# Fitting a minibinder to a Flavobacterium NTF2 family protein

This site asks a binder to satisfy two kinds of chemistry at once. The target, a nuclear transport factor 2 (NTF2) family protein from Flavobacterium, presents aromatic and aliphatic side chains interspersed with charged ones, mostly acidic. The problem is to cover the greasy surfaces without taking those charges out of water and leaving them unpaired.

Target sequence: MRKLFLVGLIFTCQMITAQQAEVQKVIEDFFVAFHAKDTIKMKDFCDDKMILKIIEENKNQVFTESFSDLLRSIGTTPEDIKFQENILSYDIKIDGKLASVWAPYEFYVNGKLSHKGVDVFQLFYDEKQWKIISLIYNIR

Starting binder, 63 residues: MPKVEFHRLKPFIVMFSPEKLSKEQAKELFKEYLEENGGDDPDDYKLSSKKVEDEYAYWFRKK

Predicted starting complex, target first:
């Protein structure tokens, strides 16, 4: 009985870490596409109507963007602009088809630190893959 | 002046125009946007631009 319980616990822990690794990989692959300005690949990781909201710490309002307008903007990035978002850590919670991610970040423009904040992602498992359905972030 | 759209893409503010604007025209529209949407000083921003097929994009970023 103790041996079966211990084996079951080890197997359960391996499944939990596999789910977290899947969620993290979707976000990592999204950022690879974002940095490459590959809007077609970015769409593969996202719900078409994902929530996008921006909190600037010195302003008393929440800015809202559509995902289609985000992609439109990225597609017009001037050639002299290179951006890099570095995720410092991933705190991932999973319950069934829902994942929530708290991801502190640093954002660079042309190799220079521009700002910091937290990306808050929500994802949905559609029986094939995890898809991003919400990104809410602040800018410090 | 043409009808323009403003969108946010950290740390940028991106303005779309159906026609080409001078640097001065783009800055004037951006000043108006900031007065309505945050109160930042437009002179703290640098401007880059790109033409993509049917429209022009003006990218504003704090210096």
């Amino acid at each position: 009985m103790r041996k079966l319980f211990l084996v079951g616990l080890i197997f359960t822990c391996q499944m939990i870490t596999a789910q977290q690794a899947e969620v993290q990989k979707v976000i990592e692959d999204f950022f690879v596409a974002f940095h490459a300005k590959d809007t077609i690949k970015m769409k593969d990781f996202c719900d078409d109507k994902m929530i996008l909201k921006i909190i600037e710490e010195n302003k008393n309002q929440v800015f809202t963007e559509s995902f289609s307008d985000l992609l439109r903007s990225i597609g017009t990035t001037p050639e002299d602009i290179k951006f890099q978002e570095n995720i410092l850590s991933y705190d991932i919670k999973i319950d069934g088809k829902l994942a929530s991610v708290w991801a502190p970040y640093e954002f660079y423009v042309n190799g220079k630190l521009s700002h910091k904040g937290v990306d808050v992602f929500q994802l949905f498992y559609d029986e094939k893959q995890w898809k991003i359905i919400s990104l809410i972030y602040n800018i410090r | 002046m043409p009808k323009v759209e403003f969108h946010r893409l950290k740390p940028f503010i991106v303005m779309f125009s159906p026609e080409k604007l001078s640097k001065e025209q783009a800055k004037e529209l951006f000043k108006e946007y900031l007065e309505e949407n945050g109160g930042d000083d437009p002179d703290d921003y640098k401007l880059s631009s790109k033409k993509v097929e049917d429209e022009y994009a003006y990218w504003f970023r704090k210096k």

Nothing here has been measured at the bench; the structures and all effects on binding are computed. Each variant is built on the best design so far, and mutations are always in the binder.

## R8M/K50Y

The takeaway for R8M/K50Y is that predicted binding deteriorates. R8, on the binder's first strand, forms a salt bridge with target E56 and a backbone hydrogen bond to target E65. Methionine loses both, lying against target I54 and F63. On the third strand, Y50 adds a hydrogen bond to the backbone of target T76. I suspect the lost polar links, though the pair cannot be separated. The starting design stays.

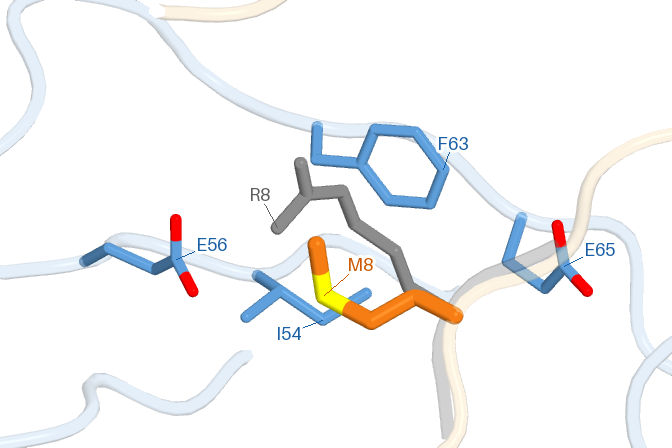
R8M beside target I54, E56, F63 and E65, with the old side chain gray, the new one orange and target residues blue. The close-ups each come from a single predicted structure, whose polar contacts are dashed; the discussion ignores those that don't recur across predictions.

## L9T/K10W

Carrying L9T/K10W, the modelled complex appears far less stable than the starting one. Binder L9 rests on target L70, S73 and I74, whereas threonine reaches only S73. In the following loop, binder K10 pairs with target E85 and D119 among several aromatic rings. Tryptophan hydrogen-bonds to target H115 but cannot balance those acids. Either loss could be costly, and neither mutation is kept.

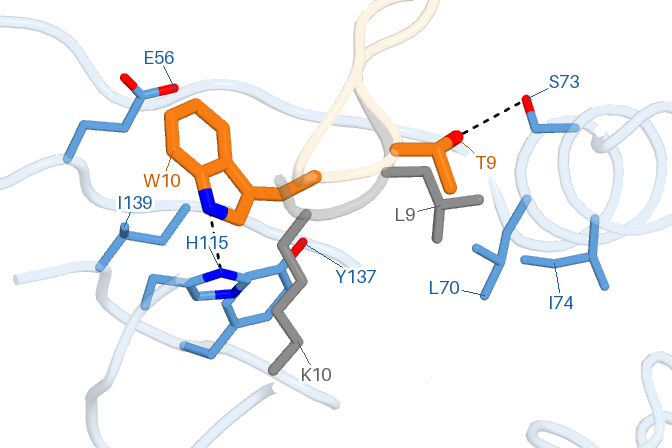
K10W and L9T with target E56, L70, S73, I74, H115, Y137 and I139.

## E35K/P42V

As for E35K/P42V, predicted binding improves. Neither position, one in the binder's helix and one in a loop, holds a lasting contact with the target before or after. Elsewhere, binder K10 gains a backbone hydrogen bond to target Y137, and binder F12 meets target F107. Altered charge or loop geometry may act indirectly, but the contacts do not show how. Both mutations go forward.

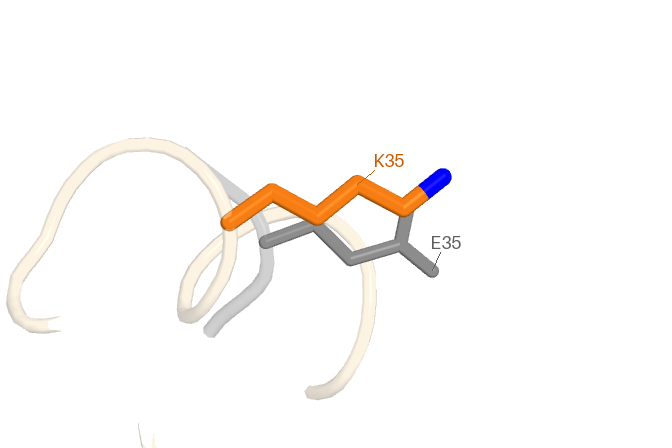
E35K, with no target residue near enough to draw.

## S49T

The binder bearing S49T is predicted to engage the target more tightly than the best design so far. The new threonine only grazes target P78, but its neighbour, binder S48, now hydrogen-bonds to target D80 and touches target I81. Beta-branched residues favor extended backbone, so threonine may steady the third strand. It is retained.

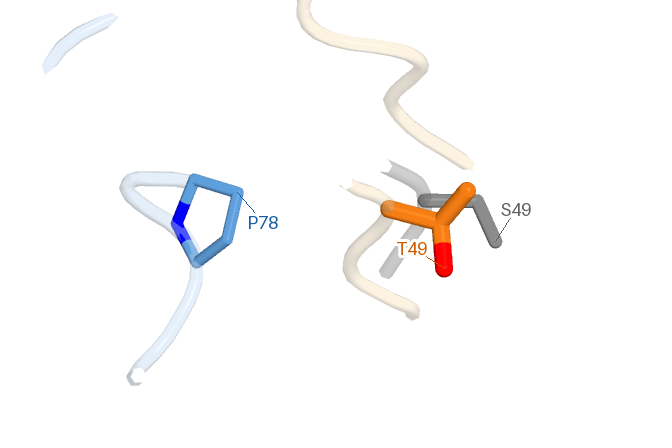
S49T near target P78.

## F12L/A57V

Relative to the best design so far, F12L/A57V makes a much poorer predicted binder. F12, on the binder's second strand, spans target I81, F83, F107 and V109; leucine keeps only F83. On the fourth strand, valine meets target T76 just as alanine does. The likelier culprit is therefore the missing ring, which leaves a hydrophobic patch underfilled. Both are dropped.

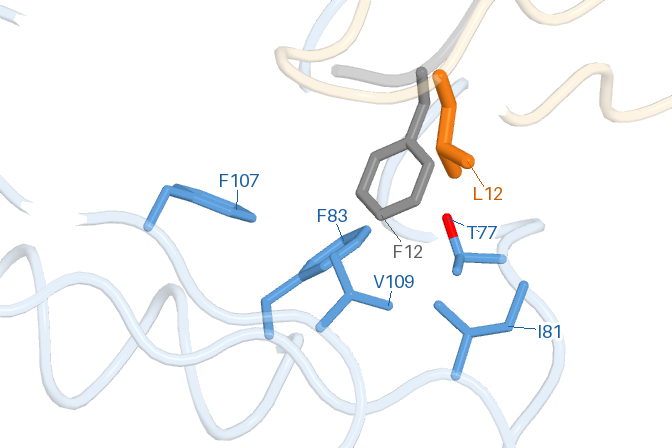
F12L with target T77, I81, F83, F107 and V109.

## V52A

For V52A, the upshot is better predicted binding. Valine in this binder loop sits against target T76, while alanine hardly reaches it. Trimming the side chain might ease crowding, but no new contact explains the gain. V52A joins the best design so far.

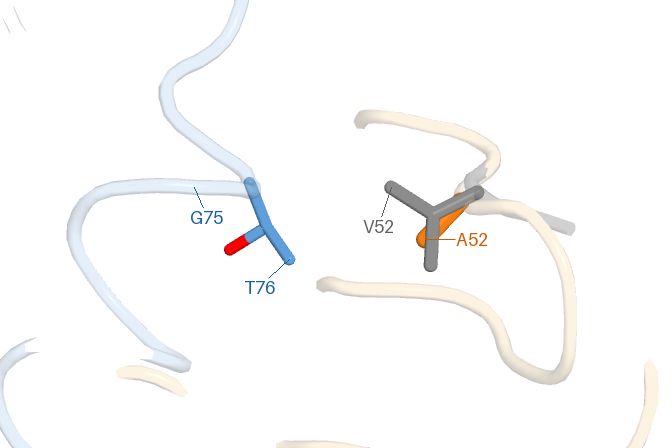
V52A beside target G75 and T76.

## H7A/K10R

With H7A/K10R, the computed complex looks less stable than the best design so far. Alanine removes the first strand's hydrogen bond from H7 to target E65. Arginine keeps the charge at binder position 10 but pairs with target E56 and E65, abandoning E85 and D119. Its broad guanidinium may fit poorly where lysine's compact tip sits. The pair is discarded.

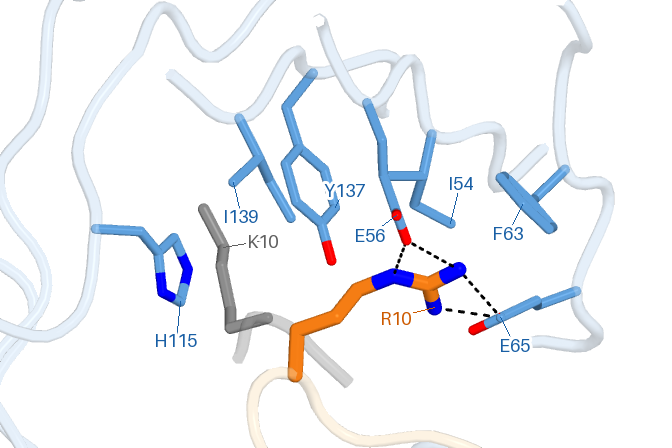
K10R with target I54, E56, F63, E65, H115, Y137 and I139.

## Y33M/K50S

In the case of Y33M/K50S, predicted binding suffers badly. Y33, in the binder's helix, merely brushes target F63, and methionine has no persistent contact. Serine at binder position 50 keeps target P78 and trades packing against T76 for a hydrogen bond to its backbone. These modest changes do not explain the drop; perhaps tyrosine supports the binder's own fold. Neither is kept.

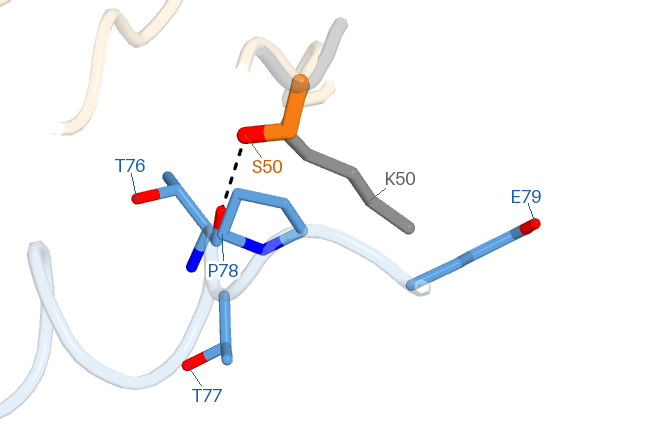
K50S with target T76, T77, P78 and E79.

## E5Q

The E5Q binder is expected to hold the target far less tightly than the best design so far. E5, on the binder's first strand, forms a salt bridge with target R72, despite the nearby negative charge of target D69. Glutamine, similar in size but neutral, offers R72 only a hydrogen bond, and binder L9 slips off target F34 and L70. The charge pair seems worth more than the repulsion costs, and glutamate stays.

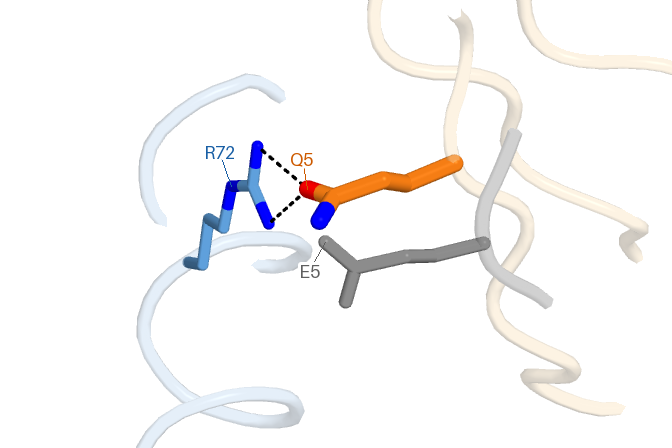
E5Q beside target R72.

## H7W

Against the best design so far, H7W gives a much weaker binder in the model. Tryptophan lies against target D69 and R72, giving up histidine's hydrogen bond to target E65. Binder R8 also loses target F63 and its backbone bond to E65, suggesting that the larger ring displaces this stretch of strand. Histidine remains.

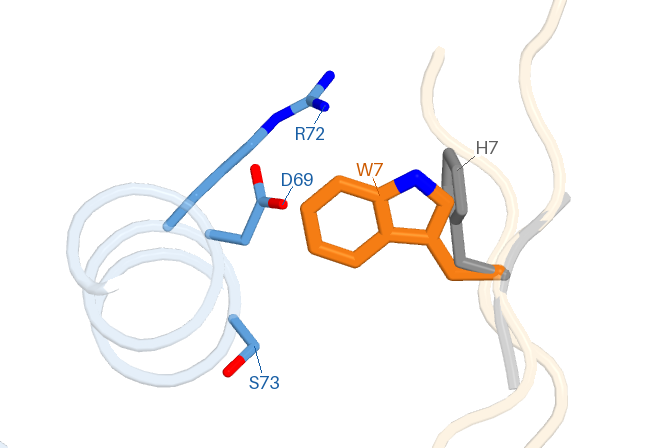
H7W with target D69, R72 and S73, the old binder superimposed on the new pose.

## E5G

The verdict on E5G is that predicted binding deteriorates sharply. Glycine has no side chain to offer target R72, and further along the strand binder H7 loses its hydrogen bond to target E65. As with glutamine, the missing salt bridge is a plausible cause, perhaps compounded by a more flexible backbone. The mutation is set aside.

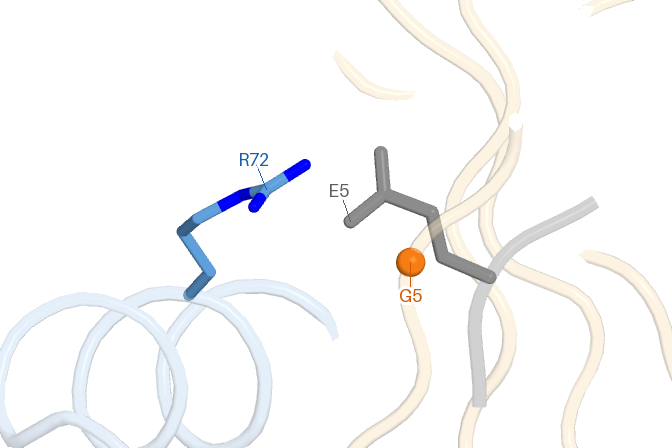
E5G beside target R72.

## F16M

Carrying F16M, the modelled complex appears much less stable than the best design so far. On the second strand, methionine touches the same target residues as phenylalanine, R72, S73 and T76, although binder F12 loses target F83. The contacts offer little explanation for so large an effect. Phenylalanine stays.

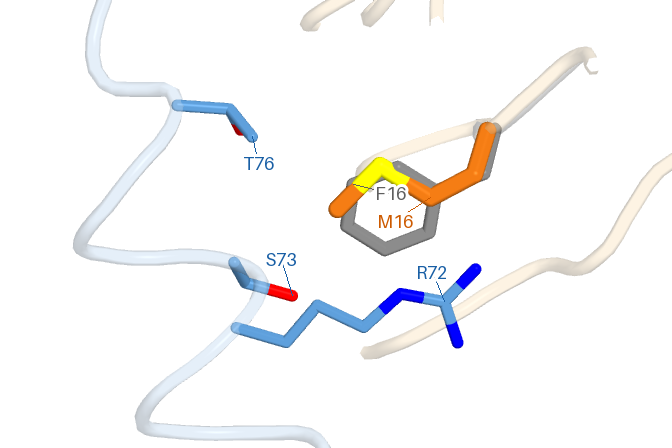
F16M with target R72, S73 and T76.

## E5S/L9F

Turning to E5S/L9F, predicted binding is essentially unaffected. Serine gives up the salt bridge to target R72. Phenylalanine keeps leucine's current partners, target F34 and L70, and adds S73, I74 and F83. Since the other replacements of E5 are so costly, the broader packing may be compensating, but L9F is not tested alone. The best design so far is unchanged.

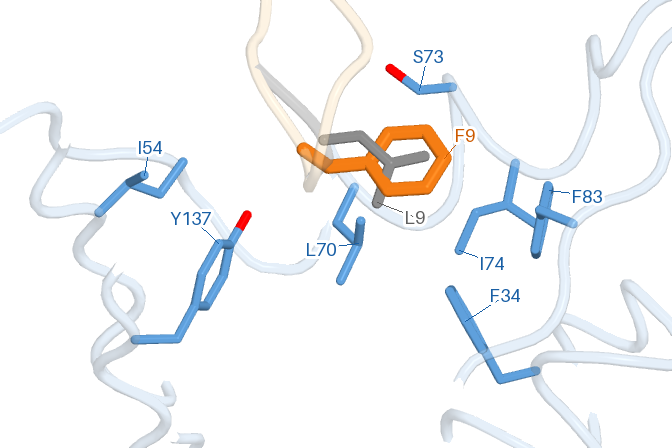
L9F with target F34, I54, L70, S73, I74, F83 and Y137.

## K50N

The binder bearing K50N is predicted to engage the target about as tightly as the best design so far. Asparagine preserves contact with target T76 and P78 and adds hydrogen bonds to the backbone of T76 and T77. Such bonds may simply replace those made to water. It is not adopted.

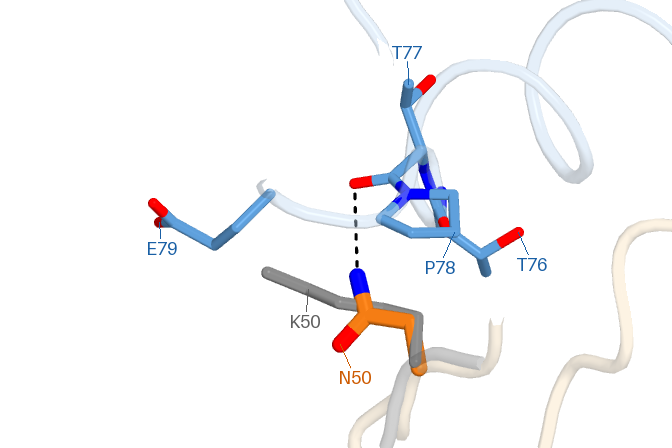
K50N with target T76, T77, P78 and E79.

## F6V

Compared with the best design so far, F6V makes a far poorer predicted binder. Binder F6 scarcely meets target E65, yet with valine there, neighbouring H7 loses both its hydrogen bond and its packing with E65. I infer that the ring helps position the first strand. F6 is retained.

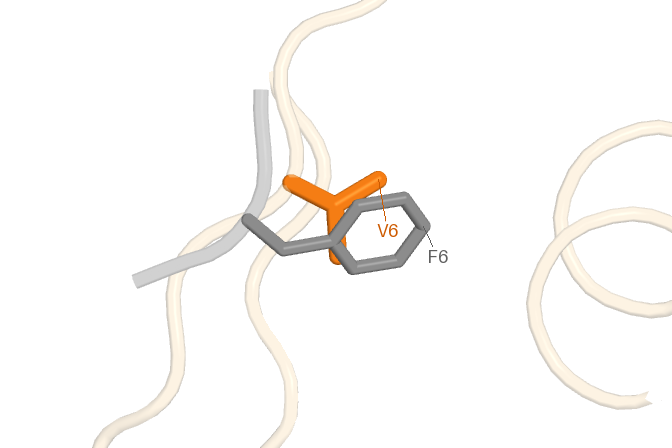
F6V, with no target residue close enough to show.

## F16M/N37T

The takeaway for F16M/N37T is that predicted binding holds steady. M16 again meets target R72, S73 and T76. In a binder loop, threonine exchanges asparagine's glancing contacts with target K59, Q61 and F63 for firmer packing against F63. Given the result for F16M alone, N37T appears to compensate, possibly through that contact. Neither goes forward.

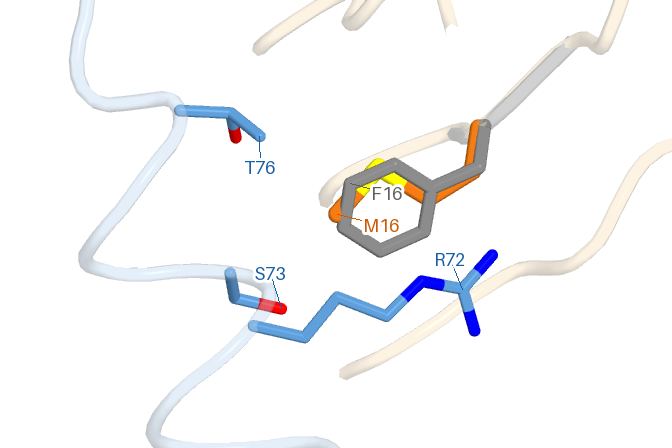
F16M in the double mutant, with target R72, S73 and T76.

## T49W

With T49W, the computed complex appears about as stable as the best design so far. Tryptophan, like threonine, only skims target P78, so its extra bulk apparently finds nothing useful to cover. Threonine stays.

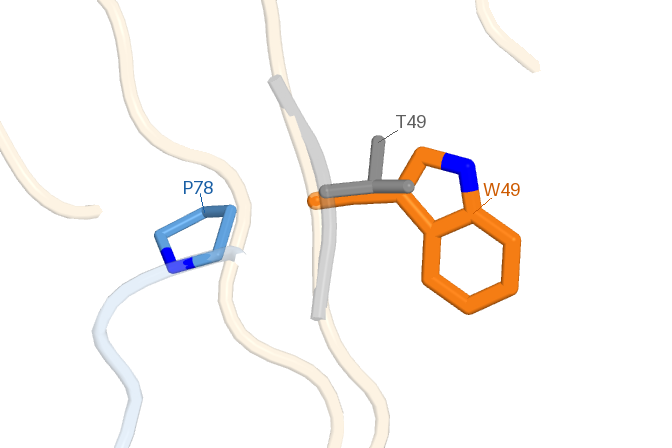
T49W near target P78.

## R8W/F16I

As for R8W/F16I, predicted binding suffers heavily. Tryptophan lies against target I54, E56 and I139, but loses the E56 salt bridge and the backbone bond to E65, as methionine does at this position. Isoleucine keeps target R72 while releasing S73 and T76. Both changes could contribute, and both are dropped.

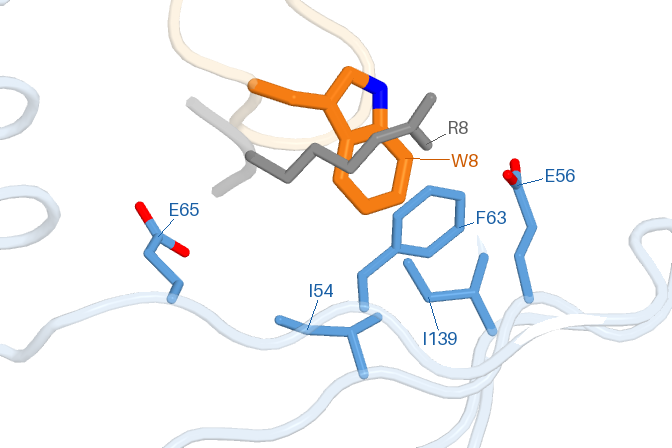
R8W with target I54, E56, F63, E65 and I139.

## The final design: E35K/P42V/S49T/V52A

The best design overall carries E35K/P42V/S49T/V52A. It is predicted to bind far better than the start, and its interface is modelled with confidence.

Final sequence: MPKVEFHRLKPFIVMFSPEKLSKEQAKELFKEYLKENGGDDVDDYKLSTKKAEDEYAYWFRKK

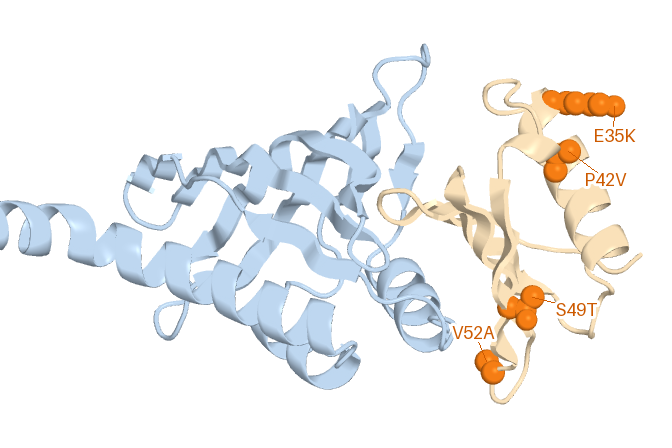
The final complex, with the target pale blue, the binder pale orange and side chains that differ from the start as orange spheres.

## What this target wants

The predictions favor a binder with precisely placed charges: E5 against target R72, R8 against target E56, and K10 reaching target E85 and D119. Alongside these, binder H7 and the backbone at R8 hydrogen-bond to target E65.

They also favor substantial hydrophobic side chains: leucine or possibly phenylalanine at binder position 9 against target F34 and L70, F12 across target I81, F83, F107 and V109, and F16 along the target helix. Binder W59 covers target T76, T77, P78 and I81, though no variant tests it. The evidence for binder positions 8, 9, 10 and 12 comes only from paired mutations.

The predicted gains lie at or beyond the rim, with threonine at binder position 49, alanine at 52 and the E35K/P42V pair, while 49 also tolerates tryptophan and 50 asparagine. The predictions argue against removing the paired charges without compensation, putting tryptophan at binder positions 7, 8 or 10, or treating an aromatic such as binder F6 as dispensable because it makes little contact with the target.